A nanobody against a bacterial cupin domain-containing protein

Target, a bacterial cupin domain-containing protein: MLERIDTPRTDKPWGYELLIAKTEVYVGKVLHVTAGQTLSLQYHERKDETIYLHHGEAVMVYHDDNGKPGECAMKPGDSFHIPPHSVHRLVAVGDCDFFEVSTPQLDDVVRLQDQYGRQGTVAP

Starting nanobody: EVQLVESGGGQVETGGSLRLSCQASGSLEDVLLVAWFRQRPGKEREFVATILSLSGEITYGSSVKGRFTISRDNAKSTVYLQMNSLKPEDTAVYYCYAQGDLGSSWGQGTQVTVSS

Computed backbone of the complex, before any changes:
């Protein structure tokens, strides 16, 4: 049966996110990140996700298969698949809109570095 | 915390060129990226150009691509913006910007005025 659903907004230190889909098998979010903000350096134990840049200019910071630091510019239309245990960080150069699609583990985050004082926690 | 100071602004005729400099107080190798933004009269700040520190990858805003060139000299801790084929629409305060792991820094800005 077709169902109208709410799209809850959660404010974050770097902007906000909209939860646009949540089922037992997938989650979809919009992340709005204001210019100059840097998200946590983090990984997930079980969550498997893809991040897509819809608008803005951004950088994906990551660790490669050998744990070596890397960085990649993101322009609108770019996507990155982020499997479990893959260390990553999004950096907004301009105001950005990202779309995230993932498996449903919403509390699954391990923060290694956070400019907002949340490292080692799952706090929003 | 990196402190940034811009210089090289001034007045130039349409079609002219200017080179902006941005001196950093510390090593630019310690930041993720350096960039230029500008604020035109009555407008919000807008992205102009960036260089990523590790890869050296460069990105330009669409309005300046092909006319402006960003570069850096790590030995001098300096970032440059070469602005060619200037238009009156390029009149703005230009800001140097650096993004580190734990925060960002802005310069105070340098005025560029392009006369008709």
């Amino acid at each position: 049966m077709l169902e109208r659903i709410d799209t809850p907004r959660t404010d974050k230190p770097w902007g906000y996110e909209l939860l646009i889909a949540k089922t037992e098998v997938y989650v979809g979010k919009v992340l709005h990140v204001t210019a100059g903000q840097t998200l946590s350096l983090q990984y997930h134990e079980r969550k498997d996700e893809t991040i897509y840049l819809h608008h803005g200019e951004a950088v994906m910071v990551y660790h490669d298969d050998n744990g070596k630091p890397g960085e990649c510019a993101m322009k609108p239309g770019d996507s990155f698949h982020i499997p479990p245990h893959s260390v990553h960080r999004l950096v907004a150069v301009g105001d950005c809109d990202f779309f995230e699609v993932s498996t449903p583990q919403l509390d699954d985050v391990v923060r290694l570095q956070d400019q907002y004082g949340r490292q080692g926690t799952v706090a929003p | 915390e990196v402190q940034l100071v811009e210089s090289g602004g001034g007045q130039v005729e349409t079609g002219g060129s200017l080179r902006l400099s941005c001196q950093a107080s510390g090593s630019l190798e310690d930041v993720l990226l350096v960039a230029w933004f500008r604020q035109r009269p009555g407008k919000e700040r807008e992205f102009v150009a960036t260089i990523l520190s590790l890869s050296g990858e460069i990105t330009y805003g669409s309005s300046v691509k092909g006319r402006f060139t960003i570069s850096r000299d790590n030995a001098k801790s300096t970032v440059y913006l070469q602005m060619n084929s200037l238009k009156p629409e390029d009149t703005a305060v230009y800001y140097c910007y650096a993004q580190g792991d734990l925060g960002s820094s802005w310069g105070q800005g340098t005025q560029v005025t392009v006369s008709s």

Residues are numbered sequentially along each chain, without antibody-specific numbering. The site spanned target strands and neighboring loops. The nanobody's CDR2 lay against target Val59 and the Gly70 to Ala73 stretch, CDR1 touched Val61, and framework residues covered Val93. CDR3 reached target Gly36, Thr38, Arg89 and Gln115. Every structure and binding outcome described here was computed, not measured. Each design was compared with the template, the best sequence up to that point, and all mutations were in the nanobody.

The first design changed leucine 32 to isoleucine in CDR1 and glutamine 99 to lysine in CDR3. Predicted binding was weaker. Leu32 had rested on target Val61 and Gln99 had hydrogen-bonded to target Thr38, but the mutant could not be placed reliably, leaving the cause unclear.

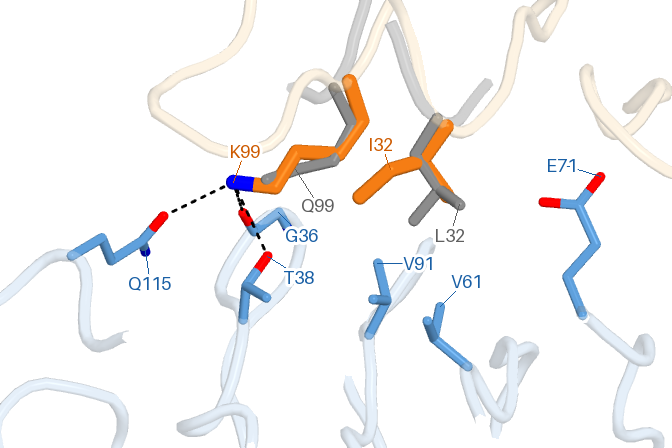
Glutamine 99 to lysine and leucine 32 to isoleucine near target Gly36, Thr38 and Val61, with old side chains gray, new ones orange and target residues blue. Throughout, dashed lines are the polar contacts of just the one model drawn; the text follows the consensus of the predictions, so the two can differ.

Leucine 33 to phenylalanine, serine 53 to glycine, glutamine 99 to lysine and leucine 102 to tyrosine were together predicted to boost binding. Phe33 settled onto target Val93, which leucine had only grazed. Lys99 traded the bond to target Thr38 for hydrogen bonds to Gln115 and the Gly36 backbone. Gly53 gave up a backbone bond to target Glu71, though binder Ser55 now lay against that residue, and Tyr102 made no lasting contact. The larger nonpolar ring and the long lysine may both have helped. This design became the template.

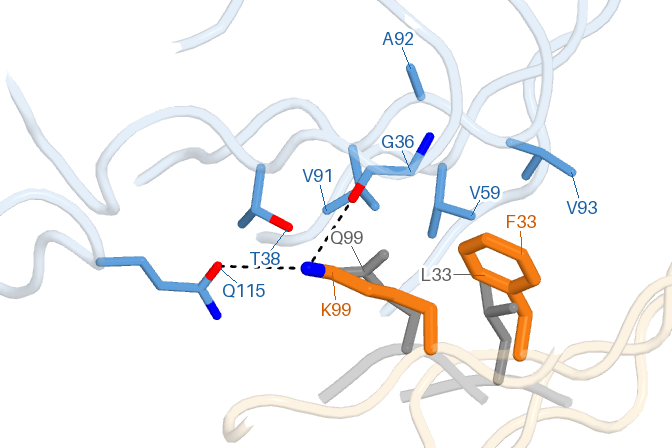
Glutamine 99 to lysine and leucine 33 to phenylalanine, with target Gly36, Thr38, Val93 and Gln115.

With glutamate 57 to tryptophan in CDR2 and lysine 99 to threonine, the nanobody was much less likely to bind, by the model. Binder Glu57 had hydrogen-bonded to the backbone of target Ala73. No dependable pose emerged, but a bulky indole would hardly copy that bond, and threonine probably fell short of lysine's partners.

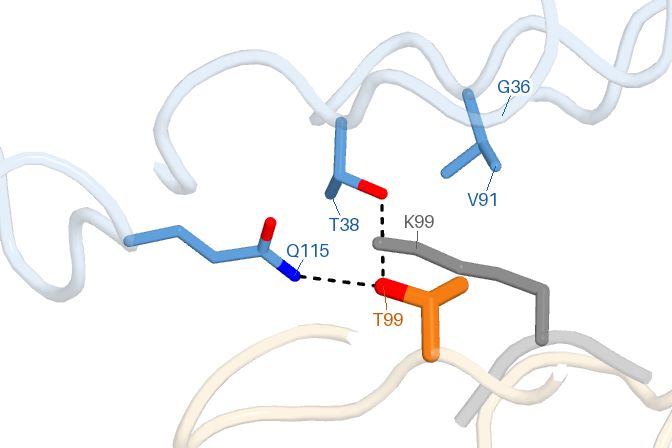
Lysine 99 to threonine, with target Gly36, Thr38 and Gln115.

The next design combined leucine 32 to phenylalanine, tyrosine 97 to tryptophan, lysine 99 to isoleucine and glycine 100 to serine. It was predicted to diminish binding. Leu32 lay on target Val91 in this template, whereas Phe32 met Val61 and Pro69. Trp97 covered target Gly36, Thr38 and Val91, Ile99 also met Val91, and Ser100 merely brushed Arg89. The added packing apparently did not repay the loss of lysine's hydrogen bonds.

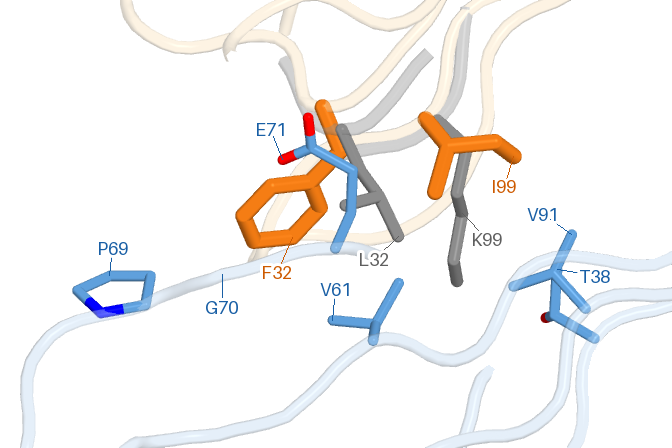
Leucine 32 to phenylalanine and lysine 99 to isoleucine near target Val61, Pro69 and Val91, with the old binder laid onto the new pose.

Predicted binding was far weaker after leucine 52 to phenylalanine and glycine 56 to isoleucine. Leu52 had fitted against target Val59, Glu71, Cys72 and Ala73, while Gly56 skimmed Glu71. The complex became uncertain, perhaps because larger side chains crowded CDR2 away from the strand.

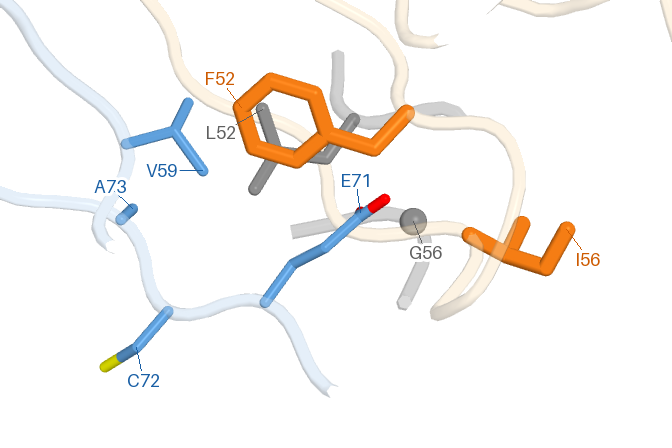
Leucine 52 to phenylalanine and glycine 56 to isoleucine, with target Val59, Glu71, Cys72 and Ala73.

Leucine 32 to tyrosine, paired with phenylalanine 33 to leucine, was predicted to diminish binding sharply. The original pair had covered target Val91 and Val93, and the new pair gave no trustworthy pose. A polar-tipped ring at 32 and a smaller residue at 33 may have suited these valines poorly.

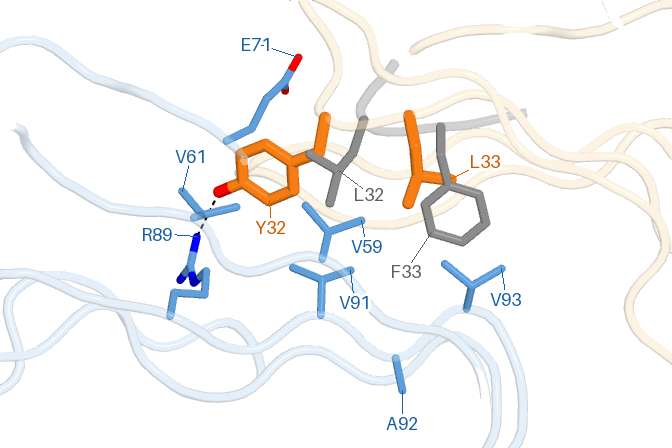
Leucine 32 to tyrosine and phenylalanine 33 to leucine, with target Val91 and Val93.

A design with leucine 32 to isoleucine and tyrosine 97 to phenylalanine was more likely to bind, by the model. Ile32 stayed on target Val91. Phe97 lay against target Gly36, which tyrosine had scarcely reached, and binder Asp101 regained a salt bridge to target Arg89 seen in the starting complex. Removing the hydroxyl may have let the ring sit closer. Both mutations were carried forward, including the isoleucine that had earlier been part of an unfavorable pair.

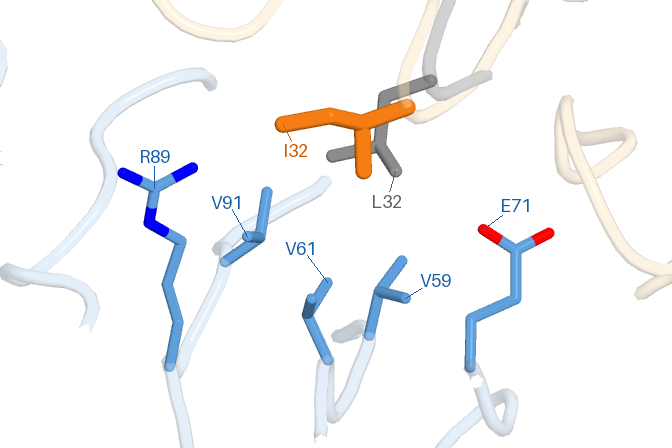
Leucine 32 to isoleucine, with target Val61, Arg89 and Val91.

Serine 55 to valine and threonine 59 to aspartate, both in CDR2, made predicted binding much weaker. Ser55 had hydrogen-bonded to target Glu71 through backbone and side chain, and Thr59 had touched target Lys75. The pose was unresolved. Valine cannot form the side-chain bond, and any attraction between aspartate and the lysine evidently did not compensate.

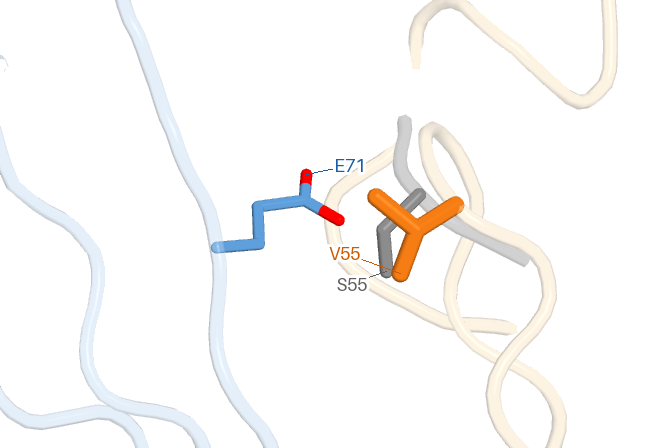
Serine 55 to valine, with target Glu71.

Glycine 53 to serine, phenylalanine 97 to tyrosine, aspartate 101 to asparagine and tyrosine 102 to serine left the nanobody far less likely to bind, by the model. No reliable complex was found. The mutations removed the charge paired with target Arg89 and restored the hydroxyl near Gly36, either of which could have mattered. Gly53 and Tyr102 had touched the target only lightly.

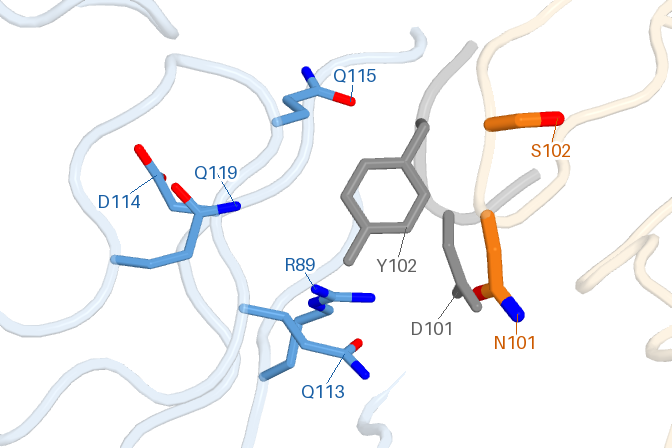
Aspartate 101 to asparagine and tyrosine 102 to serine near target Arg89 and Gln113, with the variant laid onto the template's pose.

Another design carried leucine 52 to alanine, leucine 54 to phenylalanine, serine 55 to aspartate and tyrosine 102 to methionine. Predicted binding was far weaker, with no credible pose. Leu54 had lain along target Pro69 to Glu71, bonding to Glu71 through its backbone. Alanine probably left a gap where Leu52 had sat, and Asp55 would have brought a negative charge beside the target glutamate.

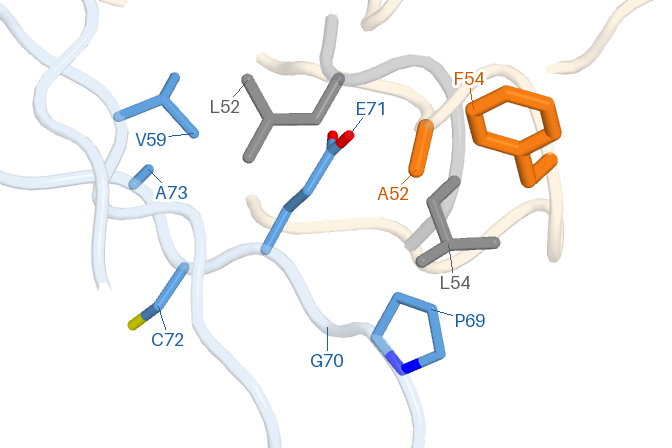
Leucine 52 to alanine and leucine 54 to phenylalanine, with target Val59 and Pro69 to Ala73.

Glycine 53 to serine, glycine 56 to serine, aspartate 101 to asparagine and tyrosine 102 to serine were predicted to diminish binding greatly. Asn101 kept a hydrogen bond to target Arg89 but could not form the salt bridge. None of the new serines made a firm contact, and binder Ser55 lost its packing against target Glu71. The missing charge or an altered CDR2 conformation could have been responsible.

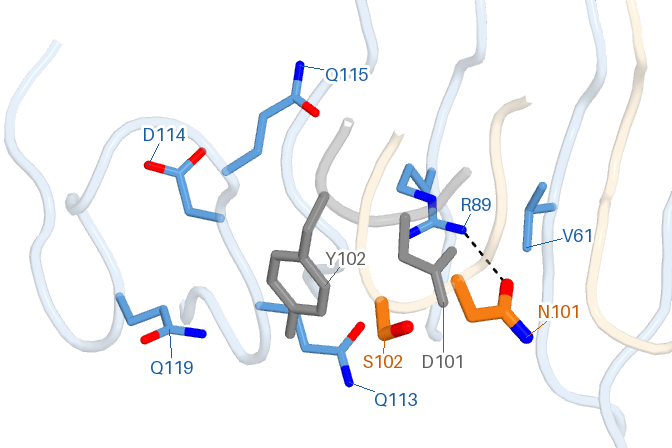
Aspartate 101 to asparagine and tyrosine 102 to serine, with target Arg89, Gln113 and Gln115.

Predicted binding was weaker with phenylalanine 33 to tyrosine, threonine 50 to leucine, serine 55 to asparagine and tyrosine 102 to phenylalanine. Tyr33 still covered target Val91 and Val93, Leu50 met Val93 as threonine had, and Phe102 still grazed Gln113. Asn55 directed its side-chain bond to the backbone of target Glu71, whereas serine had bonded to the carboxylate. Such similar contacts did not clearly explain the decline.

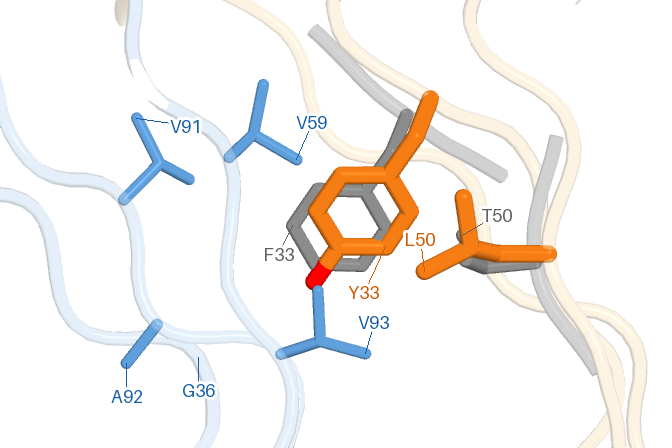
Phenylalanine 33 to tyrosine and threonine 50 to leucine, with target Val91 and Val93.

Phenylalanine 33 to proline and glycine 53 to threonine made binding much less likely, by the model. Pro33 touched target Val59 instead of Val91 and Val93, and binder Ile32 moved from Val91 to Glu71. Thr53 gained a backbone bond to target Glu71, but Ser55 lost its side-chain bond and packing there. CDR1 appeared to have slipped off the valines it had covered.

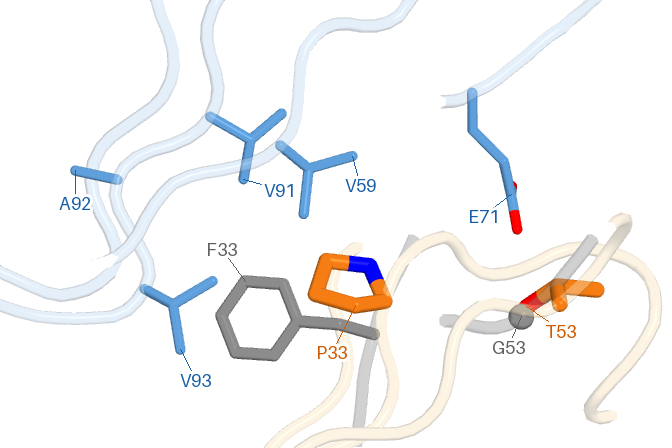
Phenylalanine 33 to proline and glycine 53 to threonine, with target Val59, Glu71, Val91 and Val93.

The pairing of phenylalanine 97 to tyrosine with tyrosine 102 to serine gave far weaker predicted binding. The nanobody could not be positioned with confidence, even with Asp101 retained. The hydroxyl may have disturbed the ring's fit on target Gly36. However, every design with Ser102 fared badly, so Tyr102 may have mattered more than its faint contact with target Gln113 suggested.

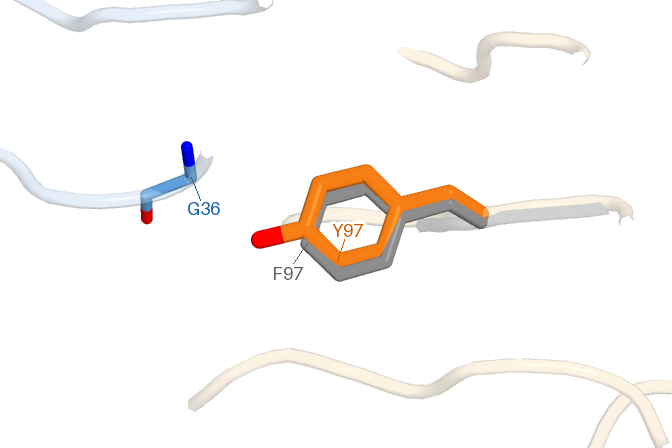
Phenylalanine 97 to tyrosine near target Gly36, with the variant laid onto the template's pose.

Phenylalanine 33 to asparagine, leucine 52 to tryptophan, glycine 53 to histidine and leucine 54 to glutamine were predicted to diminish binding severely. No convincing pose remained. Polar amides had replaced nonpolar groups on the target valines and along Pro69 to Glu71, while tryptophan and histidine probably crowded CDR2.

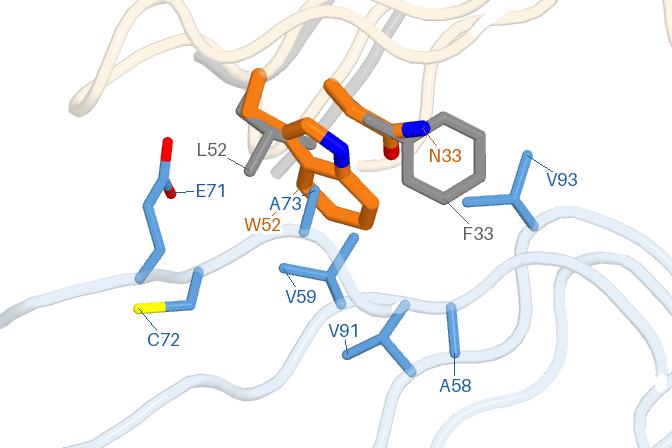
Leucine 52 to tryptophan and phenylalanine 33 to asparagine near target Val59, Glu71 and Val93, with the variant laid onto the template's pose.

With threonine 50 to valine and serine 55 to threonine, predicted binding was stronger. Val50 stayed on target Val93, offering a wholly nonpolar side chain of similar shape. Thr55 preserved serine's hydrogen bonds and packing with target Glu71 while adding a methyl group. Their partners were unchanged, so a subtly better fit was only an inference. Both mutations were kept.

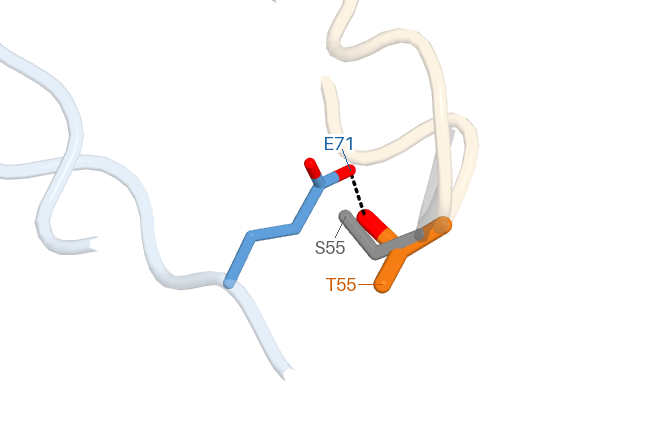
Serine 55 to threonine, with target Glu71.

This was the best design overall, with a confidently modelled interface and predicted binding far stronger than at the start: EVQLVESGGGQVETGGSLRLSCQASGSLEDVIFVAWFRQRPGKEREFVAVILGLTGEITYGSSVKGRFTISRDNAKSTVYLQMNSLKPEDTAVYYCFAKGDYGSSWGQGTQVTVSS

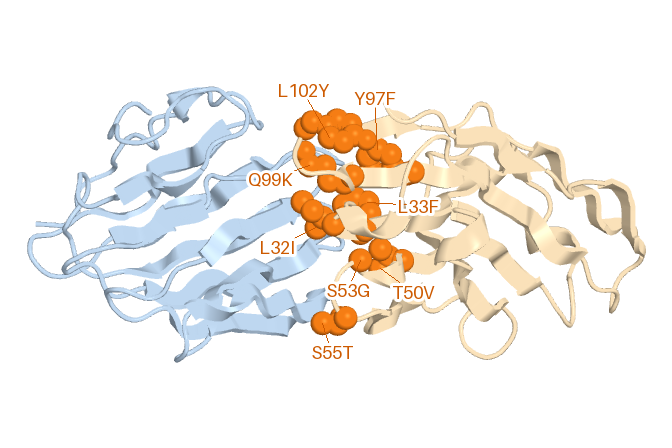
The whole final complex, with the target pale blue, the nanobody pale orange and side chains that differ from the start as orange spheres.

The predictions favored nonpolar cover for target Val91 and Val93, supplied by binder Ile32, Phe33 and Val50 alongside framework Phe37 and Phe47. Along the target's Gly70 to Ala73 stretch, they favored leucines at binder 52 and 54, a small hydroxyl-bearing residue at 55 for Glu71, and glutamate at 57 for the Ala73 backbone. In CDR3 they favored Phe97 against target Ala35 and Gly36, Lys99 reaching Gly36 and Gln115, and Asp101 opposite Arg89.

The predictions disfavored designs that resized Leu52, enlarged Gly53 or Gly56, replaced Phe33 or Lys99, removed the hydroxyl at 55 or the charge at 101, or put serine at 102. Because mutations always came in groups, these preferences rested on combinations, and no single residue's contribution was isolated.